# Designing a nanobody against a bacterial response regulator

Target, a bacterial response regulator (possibly a single domain): MIKRILVIDDDEAIRKVFLLALEGTSFQVDTVSSGEKGIEMVQEQSYDLIYIDLKMPGMNGVDTLKKIRKINPDIPVYIITAYYGEFADQLTKAQADGLNFELMMKPLTMDQIVCLTRGILEGSTLY

Starting nanobody, numbered sequentially along the chain: QVQLQESGGGLVQAGGSLRLSCAASGGTDSILVMAWFRQAPGKAREFAAGIKRLDDSTDYEDSVKGRFTISRDNAKNTMYLQMNSLKPEDTAVYYCAARNIWSSKFVTRPSEYDYWGKGTQVTVSS

All structures and binding effects here are computed predictions, not measurements.

## 1. L32I/D55S

If the binder carried L32I/D55S, would its binding get stronger?

No, it is predicted to weaken sharply, so the starting design remains the parent, the design on which edits are made. Binder Leu32, in CDR1, rests against target Tyr84, Leu103 and Met105, while Asp55, in CDR2, meets target Gln95. The candidate has no reliable binding position. Isoleucine branches closer to the backbone and may fit this hydrophobic patch poorly, but either edit could be responsible.

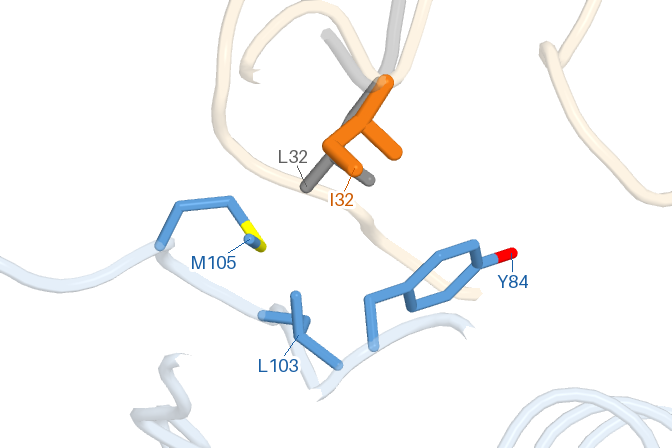
L32I, with the old side chain in gray, the new one in orange, and target Tyr84, Leu103 and Met105 in blue. Here and below, any dashes link polar atoms that lie close in one sampled model; the text follows the consensus of the predictions, so the two can differ.

## 2. R53F

How is binding affected by R53F?

Positively, in the prediction, and this candidate becomes the parent. In CDR2, Arg53 lies against target Tyr84, whereas Phe53 only grazes it. Binder Leu32, meanwhile, gains contact with target Met104. The benefit may therefore come from how the neighbouring loops settle, more than from the new ring's own contact.

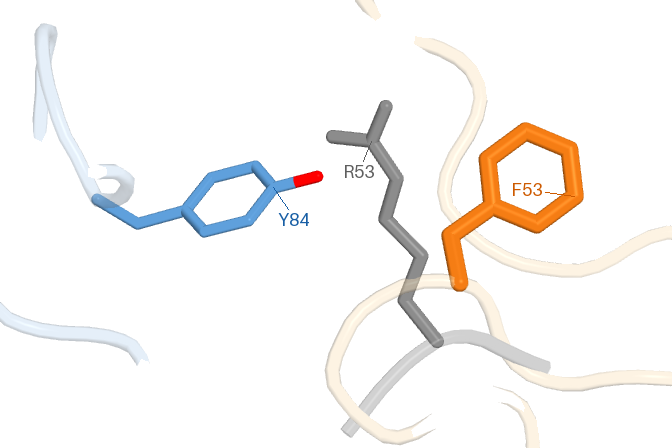
R53F beside target Tyr84.

## 3. D29Y/L32F/S104Y

What does D29Y/L32F/S104Y do to recognition of the target?

Predicted recognition suffers badly, and the parent stays. Binder Asp29, in CDR1, only brushes target Met105, but Leu32 sits on the hydrophobic patch, and Ser104, in CDR3, hydrogen-bonds to target Gln95 and the Phe101 backbone. With three new aromatic rings, no convincing complex forms. Crowding is plausible, though no single edit can be blamed.

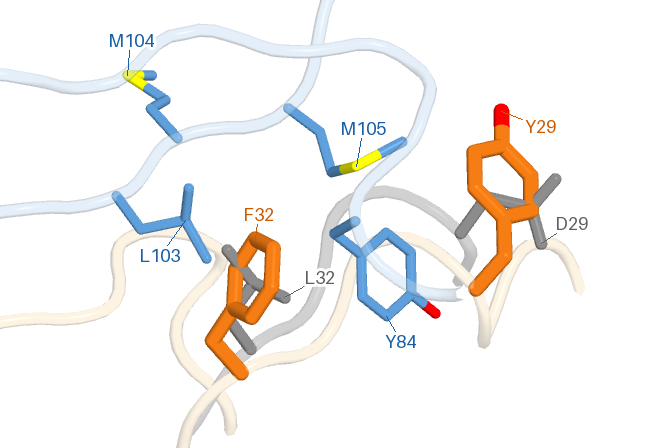
L32F and D29Y with target Tyr84, Leu103, Met104 and Met105.

## 4. S104N

What happens to affinity when S104N is introduced?

Predicted affinity falls steeply, so the edit is dropped. Binder Ser104 nestles against target Asn100 while hydrogen-bonding to target Gln95 and Phe101. With asparagine, the binder cannot be placed reliably. The longer amide may be unable to reproduce serine's bonds in this version of the loop.

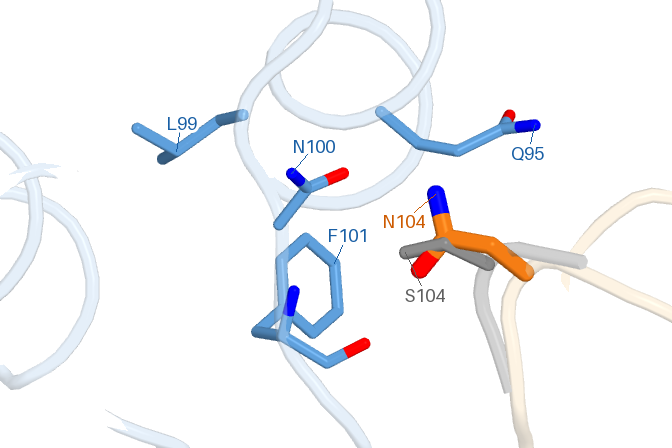
S104N among target Gln95, Leu99, Asn100 and Phe101.

## 5. I101Y

What would you expect if I101Y were applied?

Expect much weaker binding, likely; the parent is kept. Binder Ile101, in CDR3, presses against target Tyr78 and Met104, and the tyrosine version finds no dependable fit. This spot probably suits a compact aliphatic group better than a long ring with a polar tip.

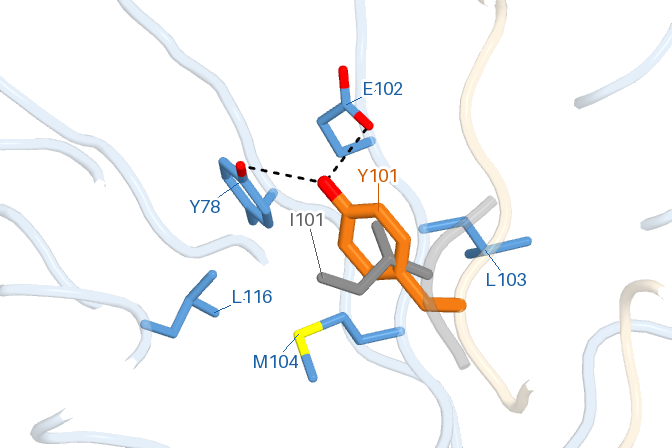
I101Y near target Tyr78, Glu102 and Met104.

## 6. N100V/S104G

Would the binder hold the target more strongly with N100V/S104G?

Yes, modelled binding strengthens, and both CDR3 edits pass into the parent. Binder Val100, like the asparagine before it, only skims target Leu103 and Met104. Gly104 gives up serine's hydrogen bonds, keeping faint contact with target Gln95 and Phe101. Elsewhere, binder Ile101 gains target Glu102, while binder Leu54 loses target Ala88. These contacts do not readily explain the gain.

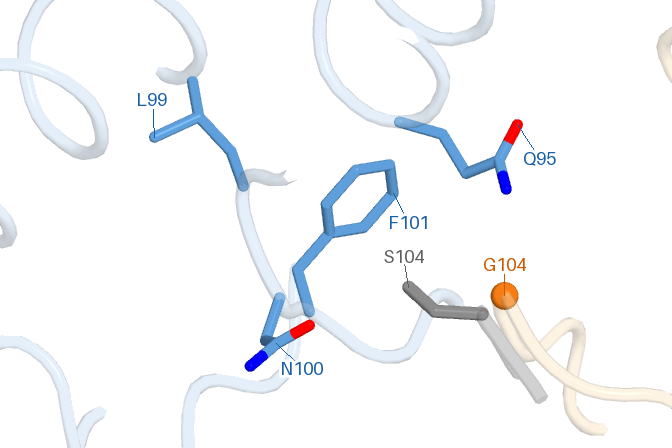
S104G among target Gln95, Leu99, Asn100 and Phe101.

## 7. G104N

How does G104N affect binding?

Negatively, by prediction, so glycine stays. Where glycine makes little contact, binder Asn104 hydrogen-bonds to target Gln95, Asn100 and the Leu99 backbone. More hydrogen bonds need not help, perhaps because polar groups must first shed water. Still, this candidate adopts a defined position and candidate 4 does not. They differ only by N100V, which suggests that valine helps.

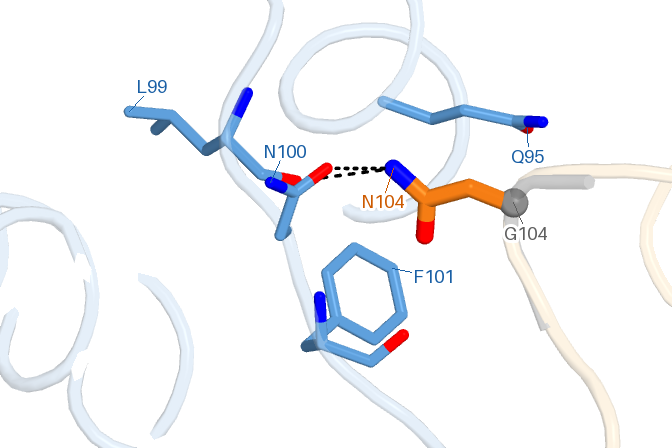
G104N with target Gln95, Leu99, Asn100 and Phe101.

## 8. L32Y

How well does the binder recognise the target after L32Y?

Far less well, the prediction says, and the parent is unchanged. Binder Leu32 contacts target Tyr84, Leu103, Met104 and Met105, whereas tyrosine leaves no trustworthy arrangement. This lone edit shows that the position matters: a rigid, hydroxyl-bearing ring seems a poor match for the patch.

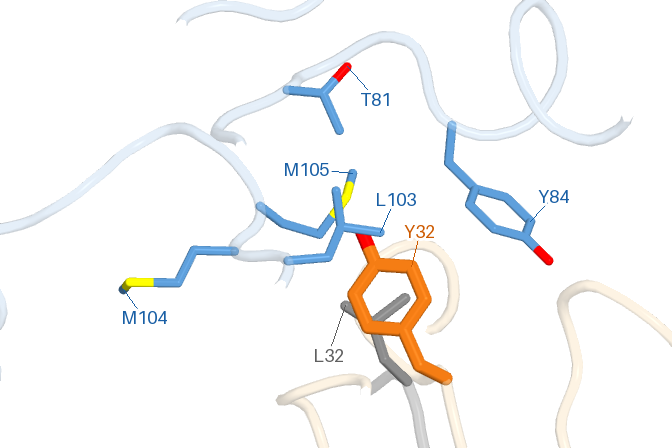
L32Y facing target Tyr84, Leu103, Met104 and Met105.

## 9. S30H/L32N

What becomes of affinity with S30H/L32N?

Computed affinity drops sharply, and neither edit is kept. Binder Ser30, in CDR1, scarcely reaches target Met105, while Leu32 is well engaged with the hydrophobic patch. The candidate's placement is uncertain. Putting polar asparagine against that greasy surface is a likely cause, though histidine may contribute.

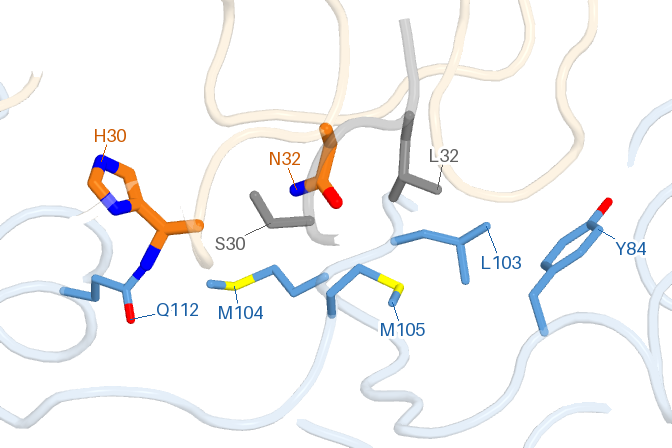
L32N and S30H with target Tyr84, Leu103, Met104, Met105 and Gln112.

## 10. L32Q/S103T/R109K

What would you expect from L32Q/S103T/R109K?

Expect far weaker binding, so the parent stands. In CDR3, Ser103 hydrogen-bonds to target Glu102, and Arg109 has no lasting target contact. No credible complex emerges after the edits. Glutamine may be too polar for Leu32's patch, and threonine's extra methyl could disturb the hydrogen bond.

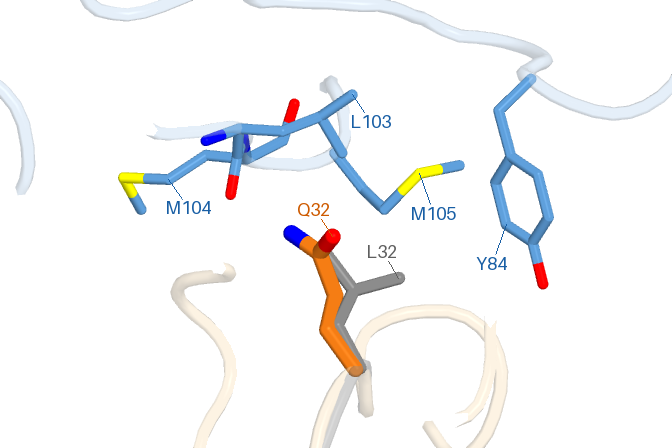
L32Q, overlaid on the parent's pose, with target Tyr84, Leu103, Met104 and Met105.

## 11. D29N/L54W

If the binder carried D29N/L54W, would binding strengthen?

No, it is predicted to weaken greatly, and both edits are discarded. Binder Asp29 is peripheral, but Leu54, in CDR2, leans on target Tyr84 and Leu91. The candidate has no clear binding position. Tryptophan may be too bulky beside the target helix, although its effect is not isolated.

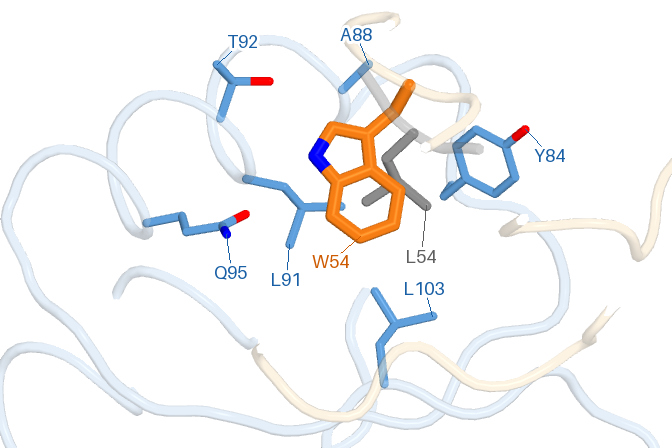
L54W near target Tyr84, Ala88, Leu91 and Thr92.

## 12. L32F/W102I

How is binding affected by L32F/W102I?

Very negatively, as modelled, and the parent remains. Binder Trp102, in CDR3, lies against target Gln95, Phe101 and Leu103, and forms a backbone-to-backbone hydrogen bond with that leucine. Changing it together with Leu32 leaves no reliable complex. Two hydrophobic contact sites change shape at once, so either could account for the loss.

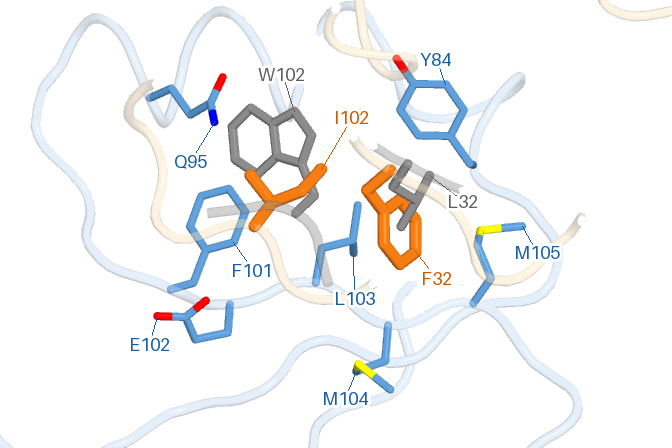
W102I and L32F with target Tyr84, Gln95, Phe101, Leu103 and Met105.

## 13. W102V/G104S/R109M

What is the effect of W102V/G104S/R109M on recognition?

Predicted recognition suffers severely, and none of the edits is retained. Of the three binder residues, only Trp102 makes substantial target contact, and the candidate cannot be positioned with confidence. Valine may be too short to stand in for tryptophan, but the accompanying edits cloud that reading.

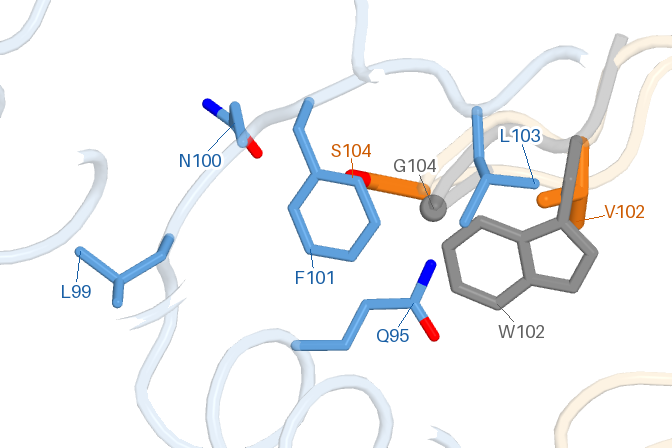
W102V and G104S with target Gln95, Asn100, Phe101 and Leu103.

## 14. L54N/W102L

What happens to affinity when L54N/W102L is introduced?

Modelled affinity falls a long way, leaving the parent in place. The edits alter the side chains that meet target Tyr84 and Leu91 (binder Leu54) and target Gln95, Phe101 and Leu103 (binder Trp102). No well-defined complex results. Lost hydrophobic contact at either site could explain this.

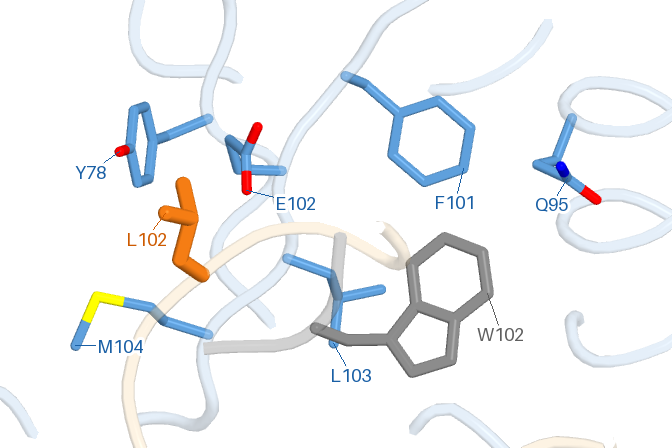
W102L, overlaid on the parent's pose, near target Gln95, Phe101 and Leu103.

## 15. G104F

What would you expect if G104F were applied?

Expect much weaker binding, probably, so glycine is kept. Binder Phe104 settles against target Gln95, which glycine only brushes, but binder Asp55 loses its contact with target Thr92. A rigid, nonpolar ring may suit this polar edge poorly and shift the binder.

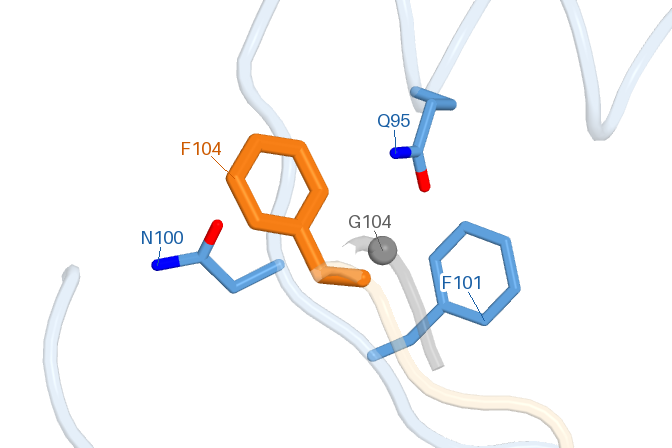
G104F beside target Gln95, Asn100 and Phe101.

## 16. D29Q/W102L/G104R

Would D29Q/W102L/G104R make binding stronger?

Yes, predicted binding strengthens, and this candidate becomes the parent. Binder Gln29, like aspartate, hardly reaches target Met105. Binder Leu102 loses tryptophan's packing but keeps the backbone bond to target Leu103. Arg104 extends along target Gln95 and Gly98, and binder Leu54 regains target Ala88.

Flexible, charged arginine may suit the polar edge, though credit cannot be assigned to one edit. Since Leu102 is tolerated here, L54N becomes the likelier culprit in candidate 14.

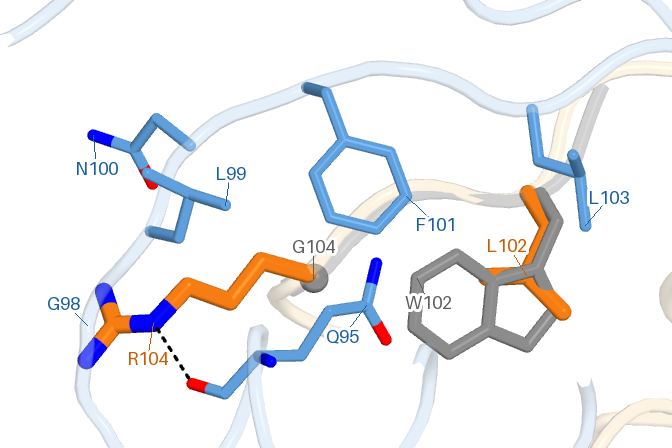
W102L and G104R with target Gln95, Gly98, Phe101 and Leu103.

## 17. S30I

How does S30I affect binding?

Very negatively, in the prediction, so the parent keeps serine. Binder Ser30 makes only glancing contact with target Met105, yet isoleucine leaves no dependable fit. The contacts do not explain so large a loss; a change in CDR1's shape is one possibility.

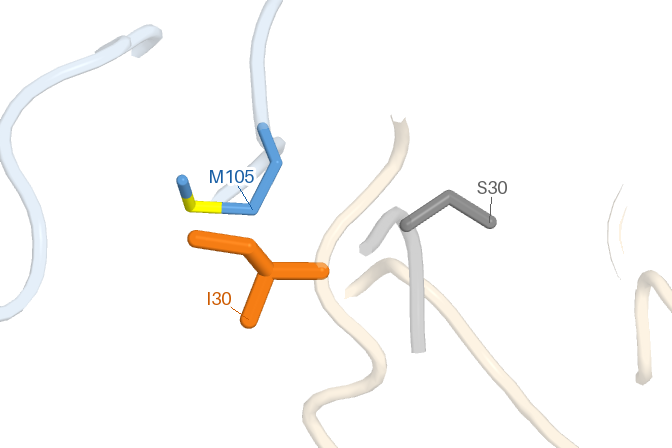
S30I beside target Met105.

## What this target wants

The best design is candidate 16, which carries D29Q/R53F/N100V/W102L/S104G followed by G104R, leaving arginine in place of the original Ser104. Its interface is confidently modelled, and it is predicted to bind far better than the starting design.

Final sequence: QVQLQESGGGLVQAGGSLRLSCAASGGTQSILVMAWFRQAPGKAREFAAGIKFLDDSTDYEDSVKGRFTISRDNAKNTMYLQMNSLKPEDTAVYYCAARVILSRKFVTRPSEYDYWGKGTQVTVSS

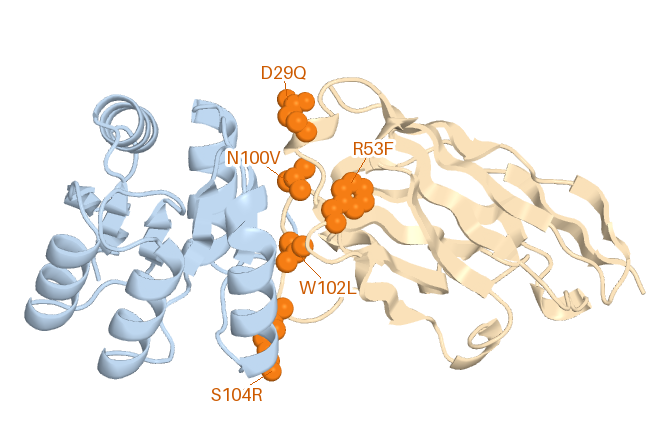
The final complex, with the target in pale blue, the binder in pale orange, and side chains that differ from the start as orange spheres.

The predictions favor medium-sized aliphatic side chains at three binder positions: Leu32 on target Tyr84, Leu103, Met104 and Met105; Leu54 on target Tyr84, Ala88 and Leu91; and Ile101 on target Tyr78, Glu102 and Met104.

Along the target strand, they favor keeping the backbone bond from binder position 102 to target Leu103, which tryptophan or leucine can supply, and the bond from binder Ser103 to target Glu102. In CDR2, the favored Phe53 ends up bonding to target Tyr84 through its backbone, while Asp55 meets target Thr92. At binder position 104, glycine and arginine each do well alongside other edits.

They disfavor aromatic or polar replacements at binder positions 32, 54 and 101, although only L32Y and I101Y are tested alone. They also count against asparagine or phenylalanine at 104, isoleucine at 30 and, less certainly, valine or isoleucine at 102.